The target is a Nudix hydrolase domain-containing protein from a Candidatus Saccharibacteria bacterium, and the sequence used may be a single domain of it. The binding site takes in a loop running from a tryptophan through leucine and histidine to lysine, a hydrophobic stretch with an exposed backbone edge, and nearby basic side chains.

Target sequence: MAKEKLFQVGVKVLITNSEGKILVLDSGKWHLKHQKRHWDIPGGRIQEGHSALDTLRREVEEETGIKKMNNPEFFTAVISNFIEIPVNGRMVGLLLMVYKVTIPKDSKIVLSEEHTGYEWVDKQEAVKRLAYKYPPEFTELLKR

The starting design is a 93-residue minibinder: SKERKKLLKKLEKEVKKELKKLMQLEAGKKIYETITVTVEFKGKTYSYELDIPLGGGPPGSEEDYVPNLKSPAYVRYLAEDLADLVEEEAANQ

Every structure and binding outcome described here is a computational prediction, and none has been measured. Each variant is built on and compared with the template, the best design up to that point. Substitutions are always in the binder.

## Variant 1

Q: Binder Glu49 and Pro53, in the second strand, graze target His34 and rest on Leu32 respectively, while loop residue Gly55 brushes target Pro86. Is there any binding benefit from Glu49Lys, Pro53Tyr and Gly55Phe together?

A: No benefit and no harm are predicted, so the template stays. Lys49 and Phe55 find no lasting partner, and Tyr53 only skims target Leu32. The added rings probably bury too little surface to help.

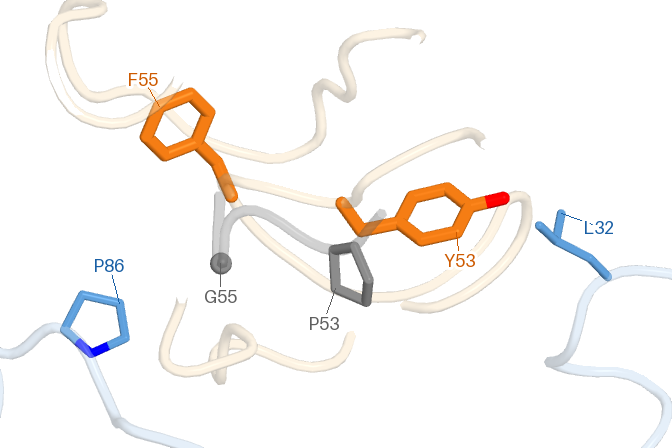
Pro53Tyr and Gly55Phe with target Leu32 and Pro86, showing old side chains in gray, new ones in orange and target residues in blue. Dashes in these pictures mark polar contacts in a single prediction; only those that persist from model to model count as bonds in the text.

## Variant 2

Q: Binder Asp81, in the second helix, hydrogen-bonds to the backbone of target Lys36. In what direction, if any, would Asp81Tyr move binding?

A: Sharply upward in the prediction, and this variant becomes the template. Tyr81 lies against target Gln35 and Lys36, whose side-chain carbons plausibly suit a broad ring. The binder also repositions, so that its Glu49 and Asp51 hydrogen-bond to target His34. Part of the gain may come from this better-seated strand.

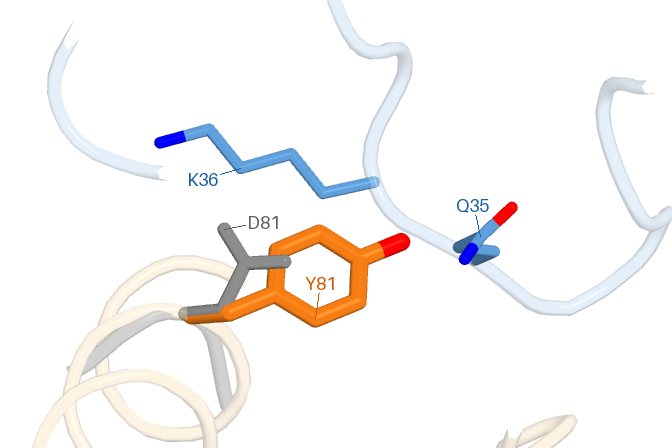
Asp81Tyr with target Gln35 and Lys36, the old binder laid onto the new pose.

## Variant 3

Q: Binder loop residue Val66 pairs its backbone with target Glu84 and nestles against Pro86 and Met91. Would the binder bind better or worse after Val66Ile?

A: Much worse, the model suggests. Ile66 keeps the backbone bond and target Met91 but loses Pro86, and binder Tyr65 slips off target Arg45 and Leu94. One extra carbon may be enough to unseat a closely fitted loop.

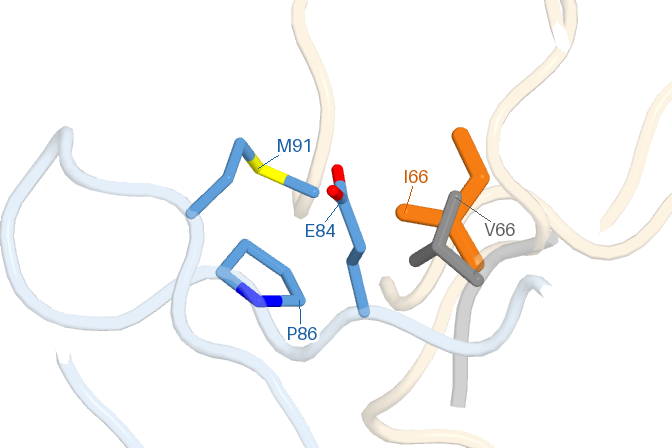
Val66Ile with target Glu84, Pro86 and Met91.

## Variant 4

Q: Binder Tyr32, in the first strand, leans on target Leu32. Does Tyr32Trp bring any binding benefit?

A: None; it is a predicted liability. Trp32 still meets the leucine, but binder Tyr77 loses a hydrogen bond to target His38. The larger ring finds no new partner, and the contacts leave the cause of the drop unclear.

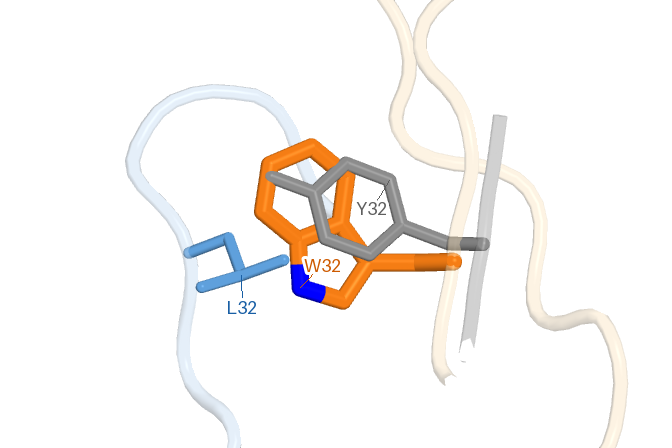
Tyr32Trp with target Leu32.

## Variant 5

Q: Binder Tyr77, in the second helix, sits against target Phe82 and Tyr132 and hydrogen-bonds to His38. Which way, if at all, would Tyr77Glu move binding?

A: Steeply downward, as modelled. Glu77 still touches both rings and forms a salt bridge with target Lys36, but the His38 bond goes and binder Tyr65 loses several partners. A carboxylate is probably a poor replacement for a ring in such aromatic surroundings.

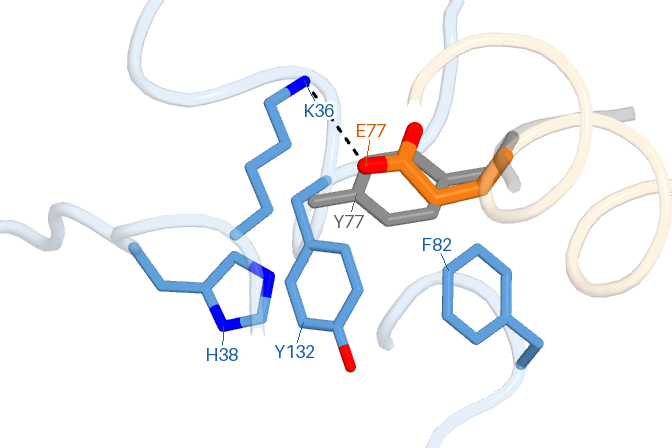
Tyr77Glu with target Lys36, His38, Phe82 and Tyr132.

## Variant 6

Q: Binder loop residue Ala27 lightly touches target Pro86 and Met91. Would binding be better or worse after Ala27Thr?

A: Neither; predicted binding is similar, and the template is kept. Thr27 makes no persistent contact with the target, which suggests that this position at the rim contributes little.

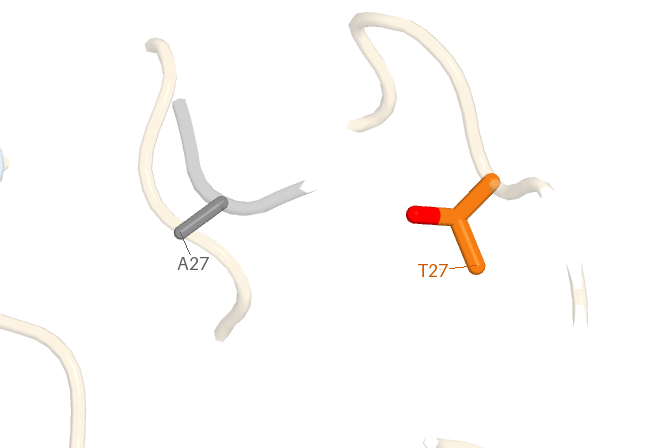
Ala27Thr, the old binder laid onto the new pose, with no target residue close enough to draw.

## Variant 7

Q: Binder Asp51, in the second strand, contacts target Leu32 and hydrogen-bonds to the backbone of Lys33 and His34. In the second helix, Ala73 grazes target Asn81 and Phe82, and Tyr81 covers Gln35 and Lys36. Is there any benefit from Asp51Ser, Ala73Leu and Tyr81Ser?

A: None; the set is a large predicted liability. The binder moves, and Ser51 trades the aspartate's bonds for a backbone bond to target Gln35. Leu73 makes only glancing contacts, while Ser81 touches target Gln35 and bonds to the Lys36 backbone. Losing the strand's bonds or the tyrosine ring could explain the fall, but the effects cannot be separated.

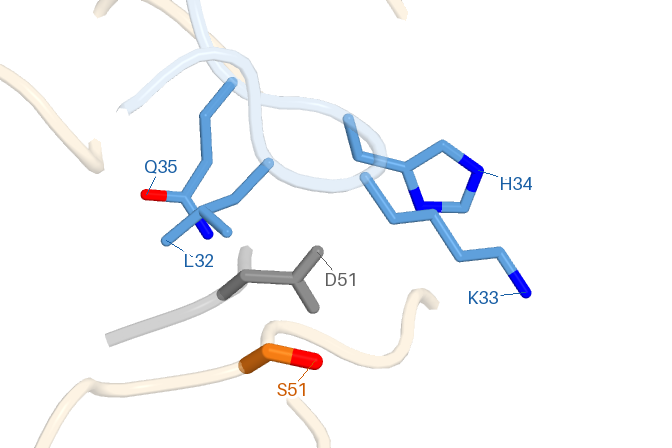
Asp51Ser with target Leu32, Lys33, His34 and Gln35.

## Variant 8

Q: Binder Ser71, in the loop before the second helix, just reaches target Phe82. In what direction, if any, would Ser71Leu move binding?

A: Far downward, by prediction. Leu71 does settle against the phenylalanine, while binder Tyr65 loses target Lys133. These changes hardly explain so large a drop. Serine often caps the start of a helix, and leucine may remove that support.

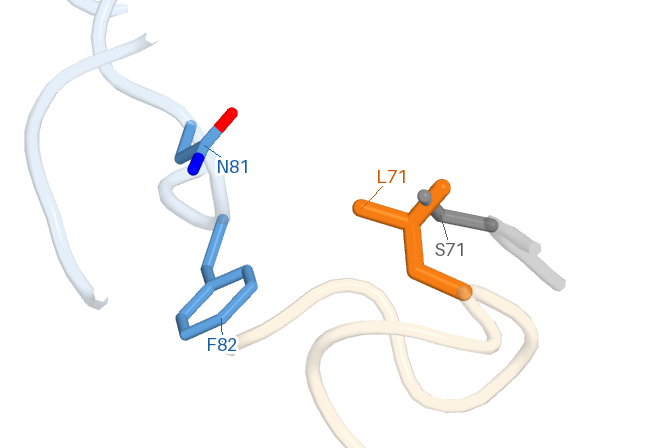
Ser71Leu with target Asn81 and Phe82.

## Variant 9

Q: Binder loop residue Glu63 rests against target Trp30. Would the binder bind better or worse after Glu63Ala?

A: Better, according to the prediction, and this variant is the new template. Ala63 keeps the tryptophan contact, binder Pro58 joins it there, and binder Pro53 meets target Leu32. A small, uncharged side chain probably lets this acidic loop fit more closely around the indole ring.

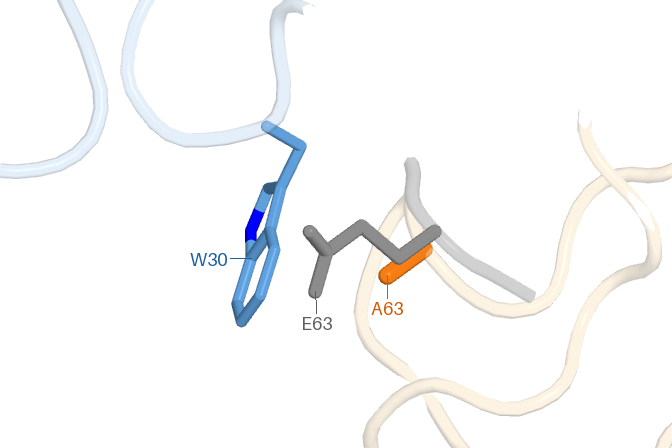
Glu63Ala with target Trp30.

## Variant 10

Q: In the binder's loops, Gly28 brushes target Pro86, and Glu62 forms a salt bridge with target Lys133 while lying near the like-charged Asp40. Helix residue Ala73 grazes target Asn81 and Phe82. Is anything gained from Gly28Ala, Glu62Gln and Ala73Arg?

A: No, predicted binding is far weaker. Ala28 has no regular partner, Gln62 relocates to target His31, Leu32, Lys36 and His38, and Arg73 pairs with target Glu137. Binder Gly60 and Ser61 lose their backbone bonds to target Arg45. The rearranged loop may cost more than the new bonds repay, though no single substitution can be blamed.

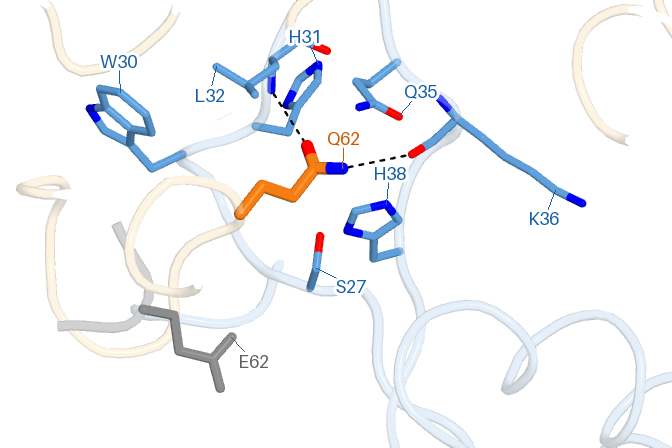
Glu62Gln with target residues including His31, Leu32, Lys36 and His38, the old binder laid onto the new pose.

## Variant 11

Q: Binder Asp51 ties the second strand to target Leu32, Lys33 and His34, loop residue Glu62 pairs with target Lys133, and helix residue Tyr74 lies on target Phe82. Where would Asp51Ile, Glu62Asp and Tyr74Trp take binding?

A: A long way down in the model. The binder is displaced, with Ile51 now at target Trp30 and His31, and binder Glu49 lets go of target His34. Asp62 loses the salt bridge and sits near target Glu114, another acid, while Trp74 retains Phe82. Isoleucine cannot supply the aspartate's side-chain hydrogen bonds, a plausible cause that this combination does not isolate.

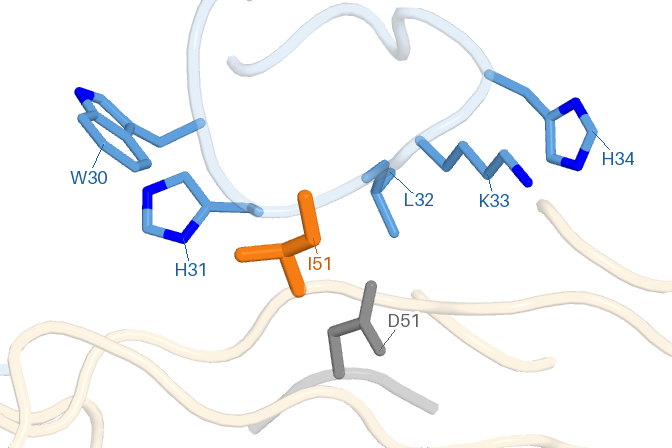
Asp51Ile with target Trp30, His31, Leu32, Lys33 and His34.

## Variant 12

Q: Binder loop residue Asp64 forms a salt bridge with target Arg45. Would binding be better or worse after Asp64Thr?

A: Neither; it is expected to be similar, and the template stands. Thr64 hydrogen-bonds to the same arginine, so a neutral polar partner appears to serve about as well as a charged one.

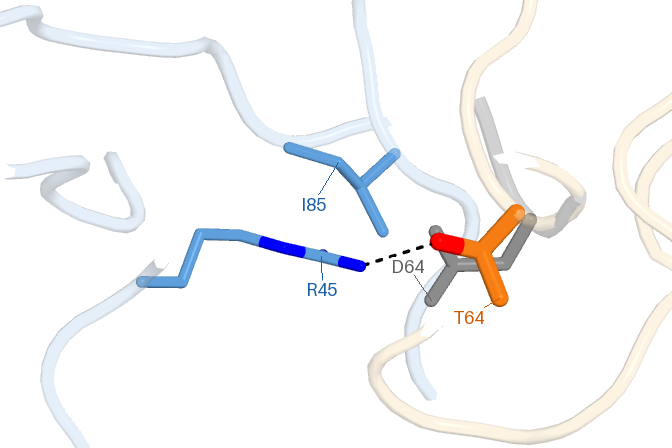
Asp64Thr with target Arg45 and Ile85.

## Variant 13

Q: Binder Tyr32 rests its ring on target Leu32 from the first strand. Is there any binding benefit from Tyr32Phe?

A: None; the prediction marks it as a liability. Phe32 keeps the leucine contact, while binder Pro67 loses target Phe82. Both phenylalanine and tryptophan lack tyrosine's hydroxyl, which might matter, but no target contact shows why it would.

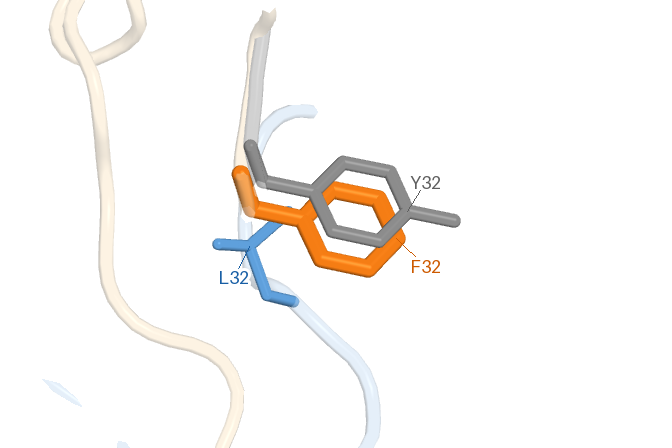
Tyr32Phe with target Leu32.

## Variant 14

Q: Binder Leu54, in the loop just past the second strand, has no consistent contact with the target. In what direction, if any, would Leu54Val move binding?

A: Strongly downward, as computed. Val54 also stays clear of the target, yet binder Asp51 loses its backbone pairing with target His34, Pro53 leaves target Leu32, and Ala27 leaves target Met91. The leucine probably supports the binder from within, holding other residues in place.

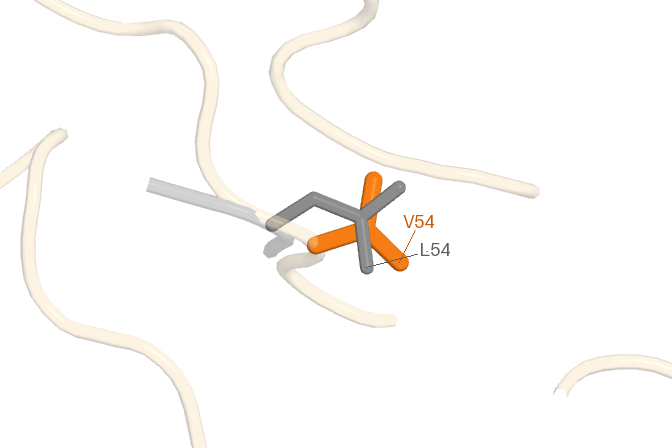
Leu54Val, with no target residue close enough to draw.

## Variant 15

Q: Binder helix residue Tyr77 contacts target Phe82 and Tyr132 and hydrogen-bonds to His38. Would the binder bind better or worse after Tyr77Ile?

A: Far worse, the model indicates. Ile77 touches both rings but cannot bond to the histidine, and binder Tyr65 again comes off target Arg45 and Leu94. Taken with the glutamate result, this suggests that the site prefers tyrosine's flat ring and hydroxyl, and that hydrophobicity alone is insufficient.

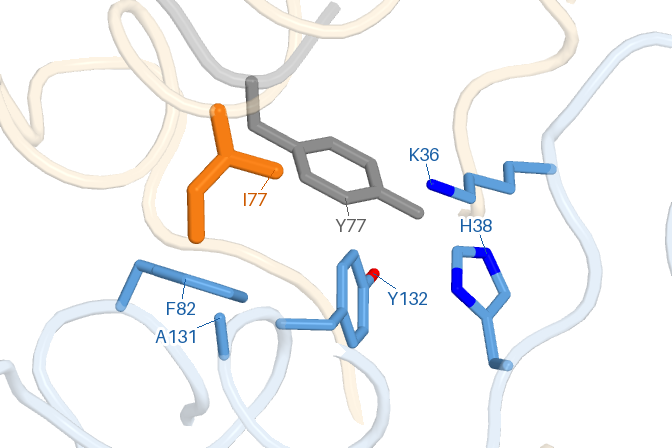
Tyr77Ile with target Lys36, His38, Phe82, Ala131 and Tyr132.

## Variant 16

Q: In the binder's long loop, Ala63 touches target Trp30, and Tyr65 hydrogen-bonds to target Arg45 while contacting Ile83, Ile85, Leu94 and Lys133. Helix residue Tyr77 meets target His38, Phe82 and Tyr132. Is there any benefit from Ala63Pro, Tyr65His and Tyr77Arg?

A: None; they carry a heavy predicted cost. The binder sits differently, Pro63 leaves the tryptophan, His65 keeps only target Ile83, and Arg77 keeps only target Tyr132. Earlier results make the loss of Tyr77 a suspect, but all three positions give up contacts.

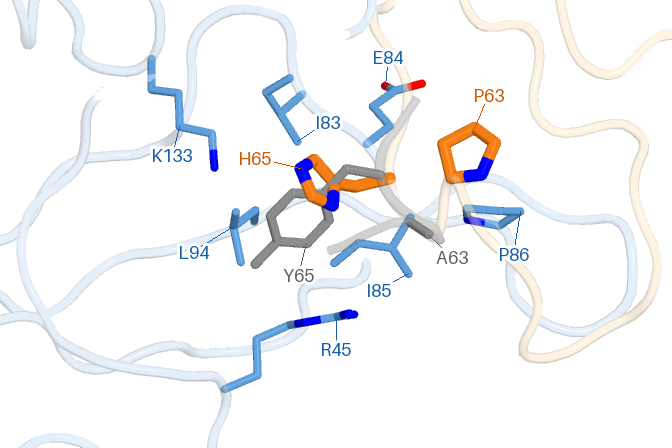
Tyr65His and Ala63Pro with target residues including Arg45, Ile83, Ile85, Leu94 and Lys133.

## Variant 17

Q: Binder loop residue Ala27 touches target Met91, Tyr65 lies among target Arg45, Ile83, Ile85, Leu94 and Lys133, and helix residue Ala73 grazes target Asn81 and Phe82. Which way, if any, would Ala27Glu, Tyr65Glu and Ala73Ser move binding?

A: In no clear direction; predicted binding stays put, as does the template. Glu27 has no stable partner and Ser73 remains marginal. Glu65 gives up the hydrophobic contacts but forms salt bridges with target Arg45 and Lys133. Charge pairing may roughly offset the lost ring, although the other substitutions blur the comparison.

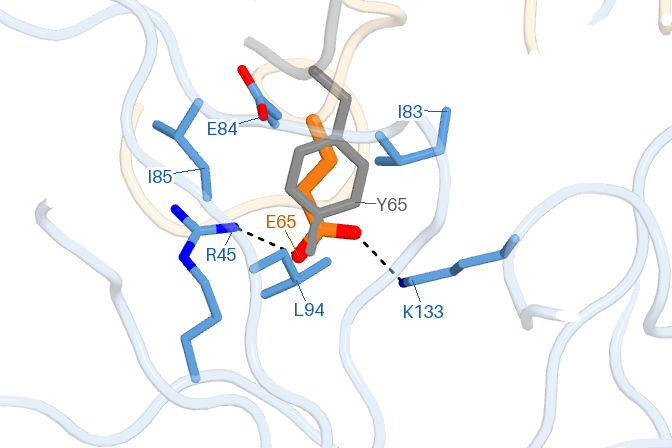
Tyr65Glu with target Arg45, Ile83, Glu84, Ile85, Leu94 and Lys133.

## Variant 18

Q: On the binder's strands, Tyr32 leans on target Leu32 and Glu49 hydrogen-bonds to target His34. Loop residue Tyr65 spans target Arg45, Lys133 and their hydrophobic neighbors. Would binding be better or worse after Tyr32Phe, Glu49Lys and Tyr65Glu?

A: Better, in the prediction, and all three are carried forward. Phe32 keeps the leucine, and Lys49 lies against the histidine without the hydrogen bond. Glu65 bridges target Arg45 and Lys133, while binder Pro67 gains target Ile83 and Asn68 bonds to target Glu84. Tyr32Phe alone scores worse and the other two have appeared only in neutral combinations, so the gain may depend on their acting together.

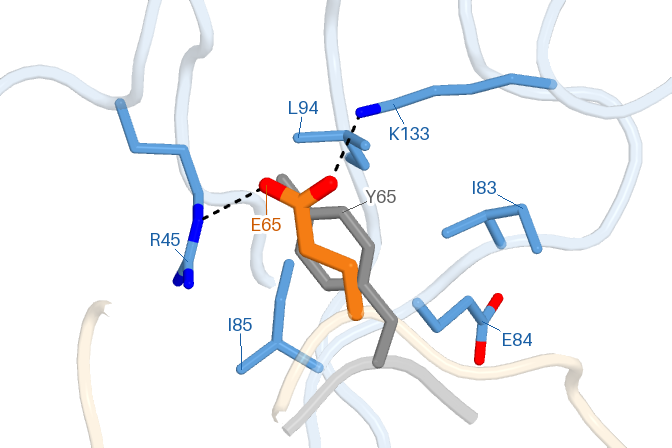
Tyr65Glu with target Arg45, Ile83, Glu84, Ile85, Leu94 and Lys133.

## The resulting design

Variant 18 is the best design overall, carrying Tyr32Phe, Glu49Lys, Glu63Ala, Tyr65Glu and Asp81Tyr. It is predicted to bind far better than the start, and its interface is modelled with confidence.

Final sequence: SKERKKLLKKLEKEVKKELKKLMQLEAGKKIFETITVTVEFKGKTYSYKLDIPLGGGPPGSEADEVPNLKSPAYVRYLAEYLADLVEEEAANQ

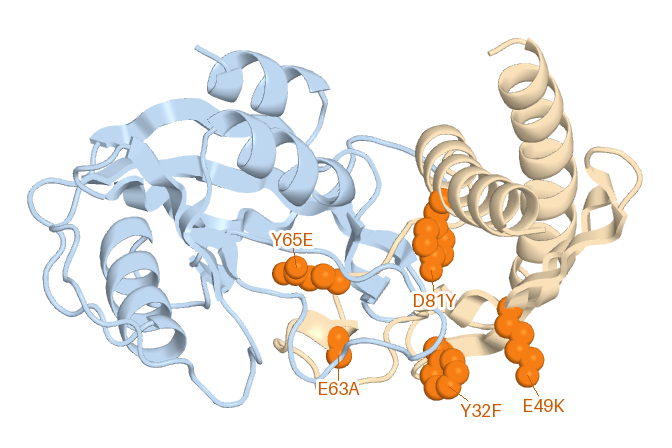
The whole final complex, with the target in pale blue, the binder in pale orange and the side chains that differ from the start as orange spheres.

## What the target wants

On the binder's second helix, the predictions favor aromatic side chains: Tyr77 against target Phe82 and Tyr132, and Tyr81 along target Lys36, with Tyr74 also covering Phe82. On the strands, they favor keeping Asp51 bonded to the backbone of target Lys33 and His34, with Pro53 and a ring at position 32 around target Leu32.

In the long loop, they favor a small, uncharged Ala63 beside target Trp30 and a polar partner for target Arg45 at position 64. Glutamate at 65 suits target Arg45 and Lys133, at least in the combinations tried. Val66 and Asn68 pair their backbones with target Glu84 and Phe82, and valine is preferred to the larger isoleucine.

The predictions argue against replacing Tyr77 with an acidic or aliphatic residue, putting leucine at Ser71, or trimming Leu54, which seems to matter without touching the target. Combinations that replace Asp51 or Glu62 also fare badly, though neither is tested alone. An added salt bridge or hydrophobic contact brings no predicted gain when the rest of the interface loosens to make room for it.